A tryptophan on one of the target's helices is the most distinctive residue of this site, offering a broad aromatic surface beside a proline-rich loop and several acidic side chains. The target is a DUF222 domain-containing protein from Intrasporangiaceae, possibly just one domain of it, and the binder is an antibody Fv.

Target: MTNASELLDRAAGHLHAAAHQVEKLGDLRDSLSLRAFAGQIRLNAAGLSGDPQPTDNQQVDWSIPEQLQAALDTLDEIPPLEGPPDLPMWAWHVADLVRSAKDIEAR

Starting design: VH: QVQLVESGGGVVQPGRSLRLSCAASGFTFSKYNMHWVRQTTGKGLEWVAIIYRKKNDKYYADSVKGRLTISRDNSKNTLYLQMNSLRVEDTALYYCARNRDPISQYFNIPGIWGQGTMVTVSS VL: DIQMTQSPSTLSASVGDRVTITCRASQSIFFMLAWYQQKPGKAPNLLIYKASSLQSGVPSRFSGSGSGTEFTLTISSLQPDDFATYYCQQVLSTWTFGQGTRVEIK

The two are predicted to dock like this:
């Protein structure tokens, strides 16, 4: 059974991968708002873990919303009593990031 | 139509047992965490218990631990509350409630409520 | 456990009034707060989740604000359908409700 710390590190890894994807898009489009969004994602990743686990190459094919959703799905694997007390707050933040990314993708 | 219908309430003496049922329809029952919440005129709303969709993990309010047991049967789309060693202070209208959101184990907001079933514990 | 305290316990108001209800948590619950409306003989009805997000089908005259330990439900212009009891609930852990605020016709 994967422990909570490993799951937090993995979720943070998905967030860092998503932030990298958003930053590349922001650089390509010269968009300060996308660079700021990447920064928001990195702040949430830092809140989950100081030692994020790298993601596999097959995650590079995921859209930005799919990468963020993978982070949320990974958090959902943590048994309720084994996570940090503020995990519900971080999970809400990640869910908001997914919604924002879907809004950007729809435009 | 999402519906939750509670049943099994009644009048019983202290120390006796009852089992409440909550029949669910209109949604994929197995995807949701479920709650029991009770209400009295003296205490208003009081959360009683939650059962998680994964591994059927269960948590209880301190006032009911060891006496009330939440359970579910996904094949029958039914939530249960087994009530043992009943006390007068357990007298209340008992609601079952479904989480607003189906997927996250951390978004446990009672969003859809049944009509309630009345439990009266009196000598 | 996290205690939730509502104020006021009872509020008398007229149609058209701006109504404000406050809910205080004994420790930070971040934004993990829900508001419910309950009319006599009916189950509670979810109004606000995540402190400020309006549930689908709820009129826009309802709004929520706050974070941490202090939260406010506001009804911008009270309507006849809004005379009811309102509850806050923390949804971080143990799911504690406030004691309720009854909004009555003046």
């Amino acid at each position: 059974m994967t422990n909570a710390s490993e799951l937090l590190d993995r979720a943070a890894g998905h967030l860092h991968a998503a932030a990298h994807q958003v930053e590349k898009l922001g650089d390509l489009r010269d968009s300060l708002s996308l660079r700021a969004f990447a920064g928001q994602i990195r702040l949430n990743a830092a809140g989950l873990s100081g030692d994020p686990q790298p993601t596999d190459n097959q995650q590079v094919d995921w859209s930005i919303p799919e990468q963020l959703q993978a982070a949320l799905d990974t958090l959902d694997e943590i048994p309720p009593l084994e996570g940090p007390p503020d995990l519900p707050m971080w999970a809400w933040h990640v869910a908001d990031l997914v919604r924002s990314a879907k809004d950007i993708e729809a435009r | 139509q999402v519906q939750l219908v509670e049943s099994g309430g009644g009048v019983v003496q202290p120390g006796r047992s009852l089992r409440l049922s909550c029949a669910a329809s209109g949604f994929t029952f197995s995807k949701y965490n479920m709650h029991w919440v009770r209400q009295t005129t003296g205490k208003g709303l009081e959360w009683v218990a939650i059962i998680y969709r994964k591994k059927n993990d269960k948590y209880y309010a301190d006032s009911v631990k060891g006496r009330l047991t939440i359970s579910r049967d996904n094949s029958k789309n039914t939530l249960y509350l087994q009530m043992n060693s009943l006390r007068v202070e357990d007298t209340a209208l008992y609601y079952c409630a479904r989480n607003r959101d189906p997927i996250s184990q951390y978004f446990n907001i009672p969003g859809i409520w049944g009509q309630g079933t009345m439990v009266t514990v009196s000598s | 456990d996290i205690q939730m305290t509502q104020s006021p316990s009872t509020l008398s108001a007229s149609v058209g009034d701006r109504v404000t209800i406050t809910c205080r948590a004994s420790q930070s619950i971040f934004f993990m707060l829900a508001w419910y409306q309950q009319k006599p003989g009916k189950a509670p009805n979810l109004l606000i989740y995540k402190a400020s997000s309006l549930q689908s089908g709820v009129p826009s005259r309802f709004s929520g604000s706050g974070s941490g330990t202090e939260f406010t439900l506001t009804i911008s212009s009270l309507q006849p359908d809004d005379f009811a009891t309102y509850y806050c609930q923390q949804v971080l852990s143990t799911w504690t409700f406030g004691q309720g605020t009854r909004v009555e016709i003046k």

Nothing here has been tested at the bench: all structures and binding effects are model predictions. Numbering runs sequentially along each chain, and residues without a heavy-chain or light-chain label belong to the target.

In the starting design, our first lead, W92 is surrounded by heavy-chain F107 and I109 and light-chain F31, M32 and K50. D76 forms salt bridges with heavy-chain R53 and K54, and D96 with light-chain K50.

## Mutant 1: positions 53, 105 and 31

Heavy-chain R53K and Q105K with light-chain F31N are predicted to bind far more weakly. In the current lead, heavy-chain R53 (CDR-H2) pairs with D76 and heavy-chain Q105 (CDR-H3) hydrogen-bonds to it, while light-chain F31 (CDR-L1) covers M89, W92 and H93. The mutant cannot be placed reliably. Both ends of the site are disturbed, so no single substitution can be blamed.

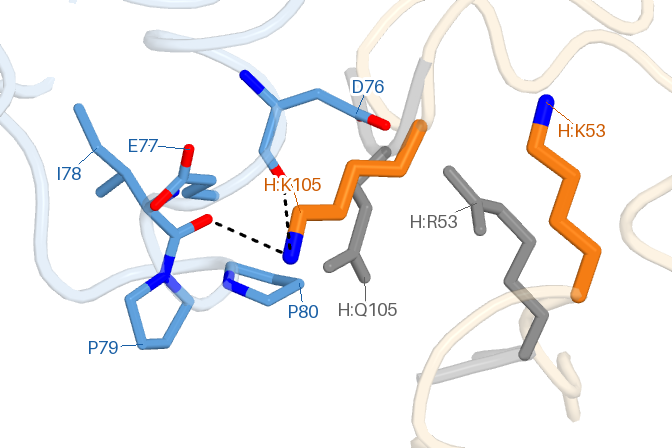
Heavy-chain Q105K and R53K near D76 and P80, with old side chains gray, new ones orange and target residues blue. Dashes in these pictures mark polar contacts in a single prediction; only those that persist from model to model count as bonds in the text.

## Mutant 2: positions 104, 107 and 30

Heavy-chain S104V and F107V plus light-chain F30I are predicted to impair binding severely. Heavy-chain S104 only grazes D76, but heavy-chain F107 lies against A91, W92 and A95, and light-chain F30 against D86 and M89. No dependable complex emerges. Losing both rings may cost too much nonpolar surface.

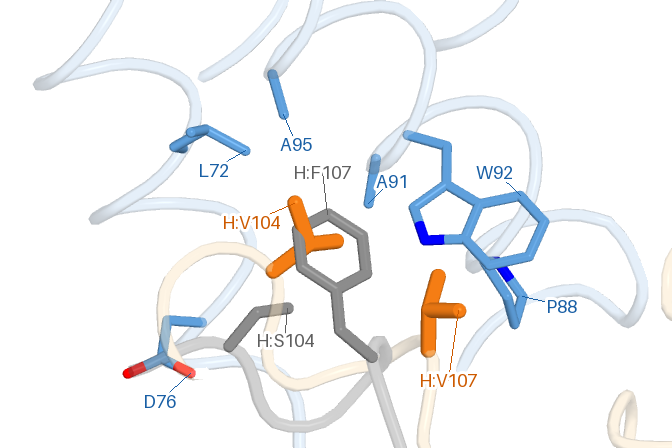
Heavy-chain F107V and S104V with D76, A91, W92 and A95.

## Mutant 3: positions 53, 107 and 32

With heavy-chain R53Y and F107Y and light-chain M32W, predicted binding is about the same. The pose, however, changes. The salt bridge from heavy-chain 53 to D76 disappears, and neither new tyrosine holds a steady contact. Light-chain 32 leaves P88 and W92 for S33, L34, F37 and I104. This says little about the original site, and the current lead stays.

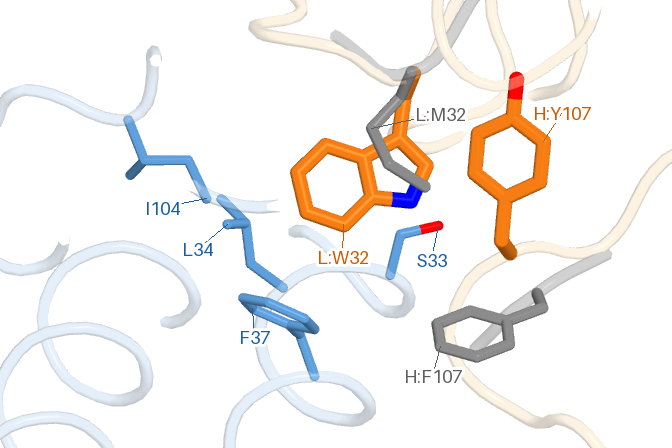
Light-chain M32W and heavy-chain F107Y, old and new binders overlaid, with S33, L34, F37 and I104.

## Mutant 4: positions 106, 30 and 31

Heavy-chain Y106S with light-chain F30Q and F31L is predicted to bind much worse. Heavy-chain Y106 hydrogen-bonds to the I78 backbone and rests against L87, P88 and A91, while the light-chain phenylalanines flank M89. With all three rings gone, the model finds no convincing arrangement, plausibly because the replacements cover this nonpolar patch poorly.

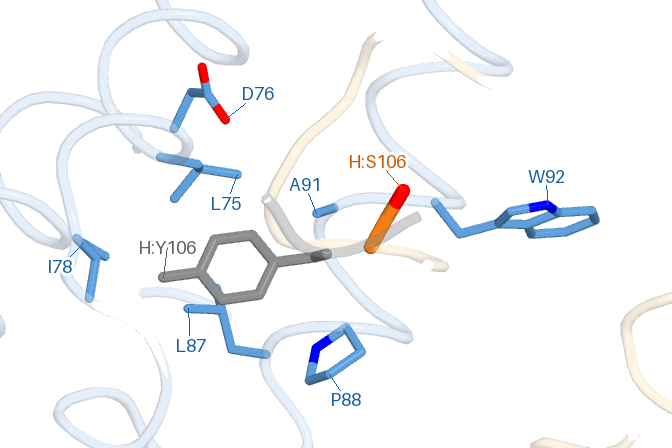
Heavy-chain Y106S with I78, L87, P88 and A91.

## Mutant 5: positions 104, 105 and 31

Combining heavy-chain S104N and Q105H with light-chain F31N is predicted to weaken binding sharply. The heavy-chain changes alter residues facing D76, and the small, polar asparagine replaces the light-chain ring over M89, W92 and H93. The binding geometry becomes uncertain. Light-chain F31N is shared with mutant 1, but so is the loss of heavy-chain Q105, leaving both under suspicion.

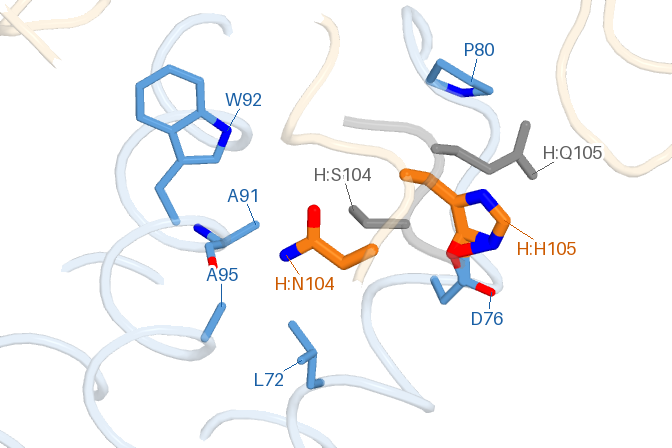
Heavy-chain Q105H and S104N with L72, D76 and P80.

## Mutant 6: positions 59, 106 and 92

Heavy-chain Y59S and Y106D with light-chain L92A are predicted to bind far worse. Heavy-chain Y59 normally covers P80 and L81, and light-chain L92 (CDR-L3) touches P88. Both shrink, while heavy-chain 106 brings a negative charge to a nonpolar patch near acidic D76. Any of these could explain why the mutant has no trustworthy placement.

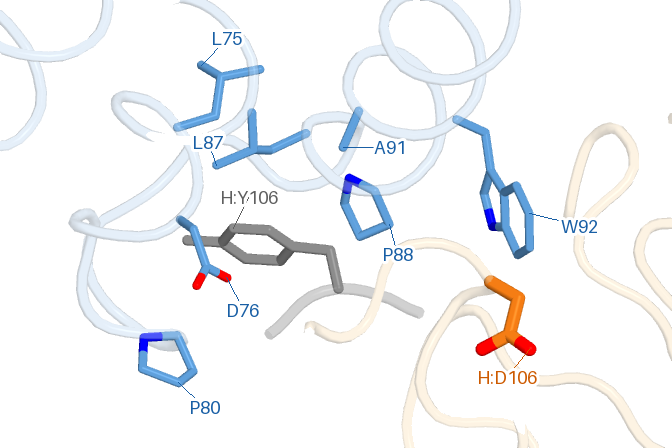
Heavy-chain Y106D overlaid on the earlier pose, with D76, L87, P88 and A91.

## Mutant 7: positions 57, 104 and 107

Heavy-chain D57M, S104H and F107T leave predicted binding roughly unchanged. Heavy-chain 57 goes from brushing P80 to lying against P79, and heavy-chain 104 moves from D76 to A95. Heavy-chain T107 keeps W92 but gives up A91 and A95. Heavy-chain Y106 gains contact with D76, while heavy-chain Q105 loses its backbone hydrogen bond there. Gains and losses appear to cancel, and the current lead stays.

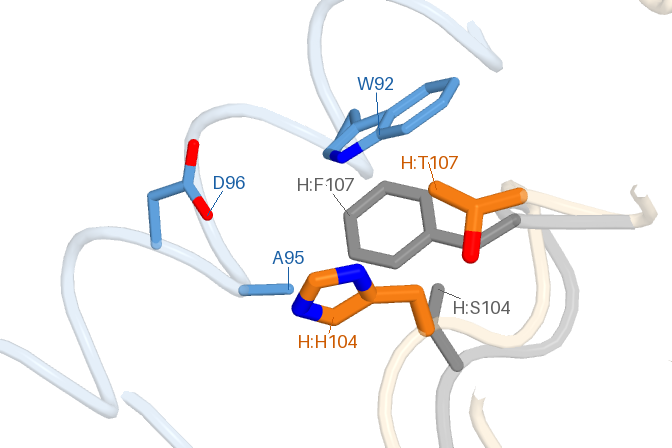
Heavy-chain S104H and F107T, old and new binders overlaid, with W92, A95 and D96.

## Mutant 8: position 106

Heavy-chain Y106H alone is predicted to bind more tightly. Histidine keeps the tyrosine's hydrogen bond to the I78 backbone and adds one to the L75 backbone. It nestles against I78, L87 and A91, with less reliance on P88. Elsewhere, heavy-chain I103 reaches A95 and light-chain M32 loses W92. A compact ring with polar nitrogens seems well suited to a spot where exposed backbone borders nonpolar side chains. This becomes the current lead.

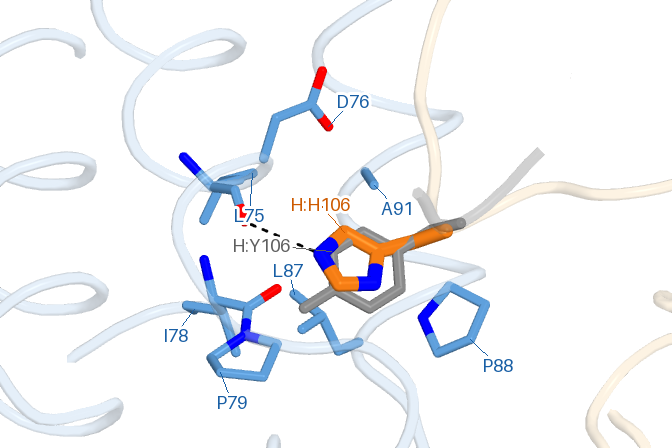
Heavy-chain Y106H with L75, I78, L87, P88 and A91.

## Mutant 9: position 32

Light-chain M32A makes little difference to predicted binding. The methionine touches P88, whereas alanine makes no lasting contact. Light-chain F30 picks up P85, and heavy-chain Q105 loses a hydrogen bond to the D76 backbone. The methionine appears dispensable, but the substitution offers no gain and is not kept.

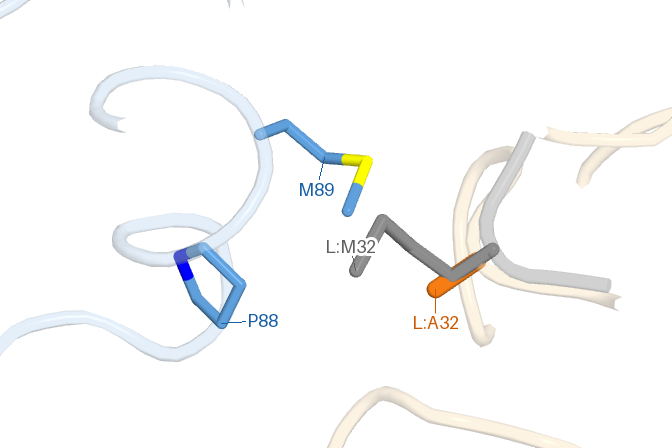
Light-chain M32A with P88 and M89.

## Mutant 10: positions 52, 59 and 106

Heavy-chain Y52L, Y59S and H106I together are predicted to impair binding greatly. Both tyrosines sit against P80, with heavy-chain Y59 also touching L81 and now hydrogen-bonding to the P80 backbone. Isoleucine cannot reproduce the histidine's side-chain hydrogen bonds to L75 and I78. The complex is no longer well defined, probably because several holds on this stretch go at once.

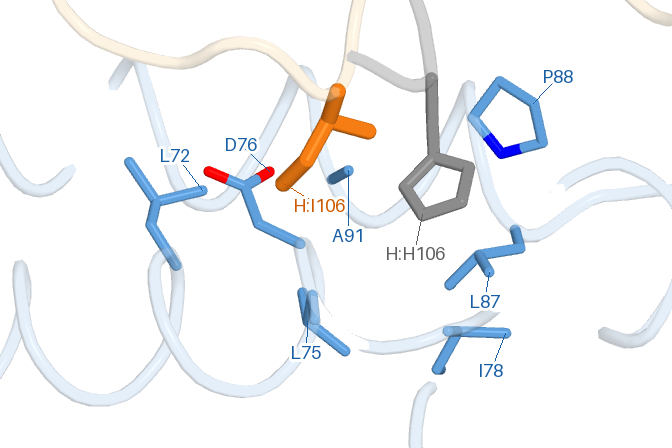
Heavy-chain H106I with L75, I78, L87 and A91.

## Mutant 11: position 30

Light-chain F30I on its own is predicted to bind more weakly. Isoleucine touches D86 and M89 just as phenylalanine does, so the contacts do not explain the drop. A flat ring may simply fit this surface better than a branched chain.

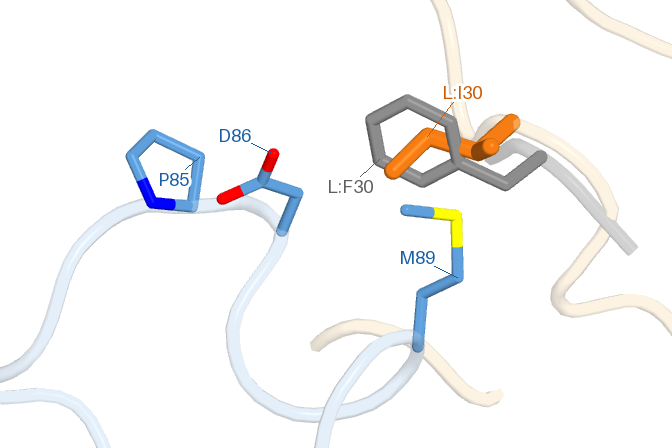
Light-chain F30I with P85, D86 and M89.

## Mutant 12: position 92

The single substitution light-chain L92Y is predicted to bind much more weakly. Leucine rests against P88, but with tyrosine the model cannot settle on a binding mode. The rigid, bulkier ring may not fit beside this loop.

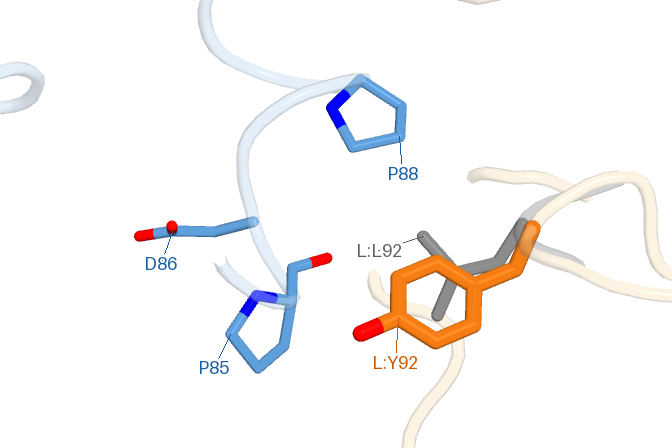
Light-chain L92Y with P85, D86 and P88.

## Mutant 13: positions 104, 31 and 92

Heavy-chain S104T with light-chain F31W and L92K is predicted to bind worse. In the current lead, heavy-chain S104 touches L72 and hydrogen-bonds to D76, and threonine keeps only that bond. Light-chain W31 retains M89 and W92 but trades H93 for P88. Light-chain K92 leaves P88 and merely skims L81 and P85, while light-chain F30 shifts from M89 to P85. The light chain's fit around M89 seems to suffer, though the substitutions cannot be separated.

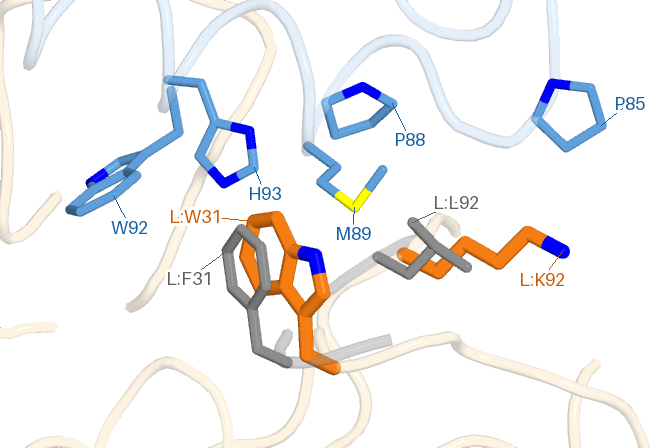
Light-chain F31W and L92K with P85, P88, M89, W92 and H93.

## Mutant 14: positions 52, 30 and 92

For heavy-chain Y52H with light-chain F30Y and L92K, the prediction is far weaker binding. The original residues meet P80, D86 and M89, and P88, respectively, and the mutant yields no credible complex. Each replacement is more polar, which may suit these largely nonpolar contacts poorly.

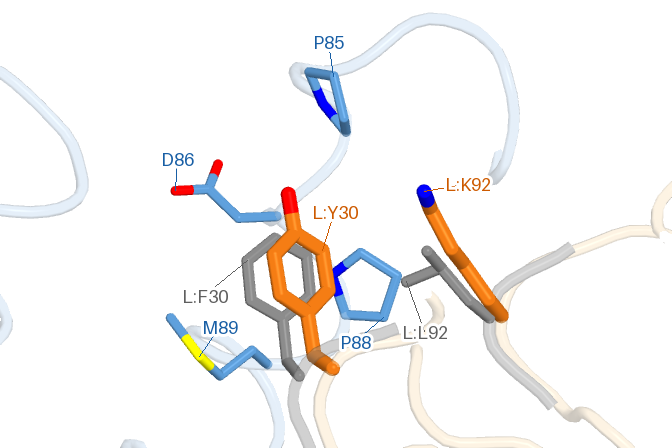
Light-chain F30Y and L92K with D86, P88 and M89.

## Mutant 15: positions 55, 109 and 110

Heavy-chain K55N, I109V and P110L are predicted to improve binding. In the current lead none of these positions touches the target consistently, heavy-chain I109 having slipped away from W92. Valine restores that contact, while the other two remain unengaged. Heavy-chain H106 gains P80, heavy-chain Y59 stops lying against it, and heavy-chain I103 loses A95. Replacing a proline may let CDR-H3 settle differently, but no substitution is isolated. All three are carried forward.

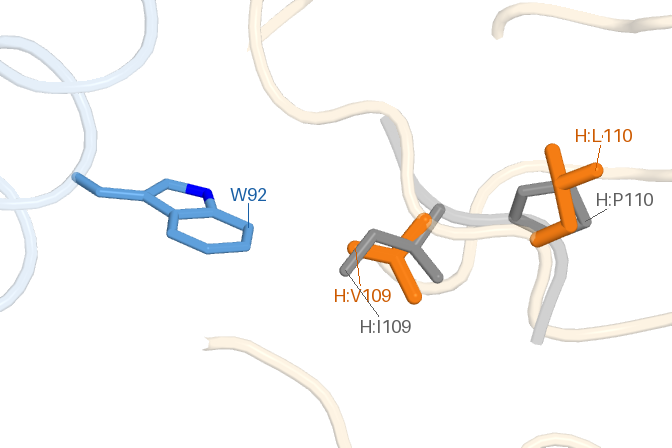
Heavy-chain I109V and P110L with W92.

## Mutant 16: positions 100, 101 and 107

Heavy-chain R100L, D101S and F107L are predicted to bind better. Heavy-chain 100 and 101 have no stable target contact before or after. Heavy-chain L107 keeps A91 and W92 but releases A95, and heavy-chain H106 loses a contact with P88. These contacts do not account for the gain, which might come from the shape of CDR-H3. All three are kept.

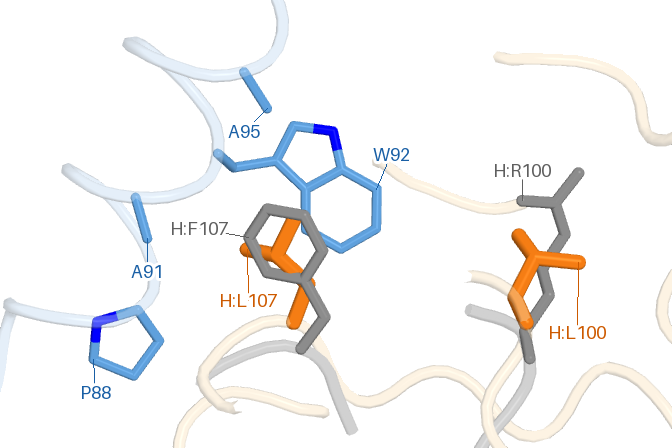
Heavy-chain F107L and R100L with P88, A91, W92 and A95.

## What this target wants from a binder

Mutant 16 is the best design overall, with a confidently modelled interface and far tighter predicted binding than the start. It carries heavy-chain K55N, R100L, D101S, Y106H, F107L, I109V and P110L, with the light chain unchanged.

Final design: VH: QVQLVESGGGVVQPGRSLRLSCAASGFTFSKYNMHWVRQTTGKGLEWVAIIYRKNNDKYYADSVKGRLTISRDNSKNTLYLQMNSLRVEDTALYYCARNLSPISQHLNVLGIWGQGTMVTVSS VL: DIQMTQSPSTLSASVGDRVTITCRASQSIFFMLAWYQQKPGKAPNLLIYKASSLQSGVPSRFSGSGSGTEFTLTISSLQPDDFATYYCQQVLSTWTFGQGTRVEIK

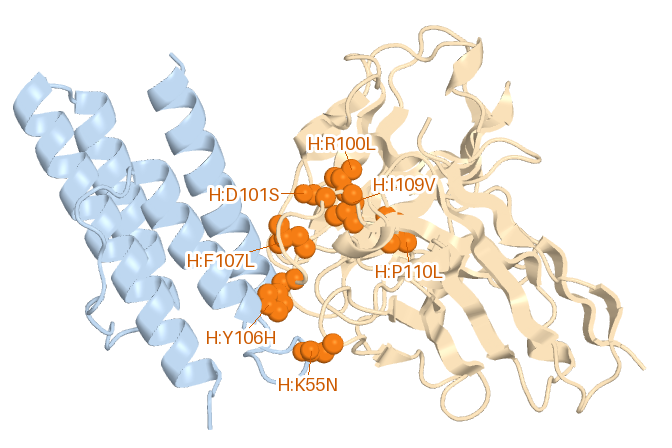
The final complex, with the target pale blue, the binder pale orange and side chains that differ from the start as orange spheres.

The predictions favor nonpolar cover for W92, supplied by heavy-chain L107 and V109 and light-chain F31, M32 and framework Y49, with light-chain K50 alongside pairing with D96. Heavy-chain 107 need not be aromatic, and light-chain 32 tolerates alanine.

Around D76, the favored design keeps positive charge at heavy-chain R53 and K54 and hydrogen bonding from heavy-chain Q105, although none is tested alone. The clearest gain is histidine at heavy-chain 106, which bonds to the L75 and I78 backbone. Along the proline-rich loop, the predictions favor heavy-chain Y52 and Y59 at P80 and L81, light-chain F30 at D86 and M89, and light-chain L92 at P88.

They argue directly against isoleucine at light-chain 30 and tyrosine at light-chain 92. From combined substitutions only, they also disfavor serine, aspartate or isoleucine at heavy-chain 106, replacing light-chain F31, and swapping several interface rings for small or polar side chains at once.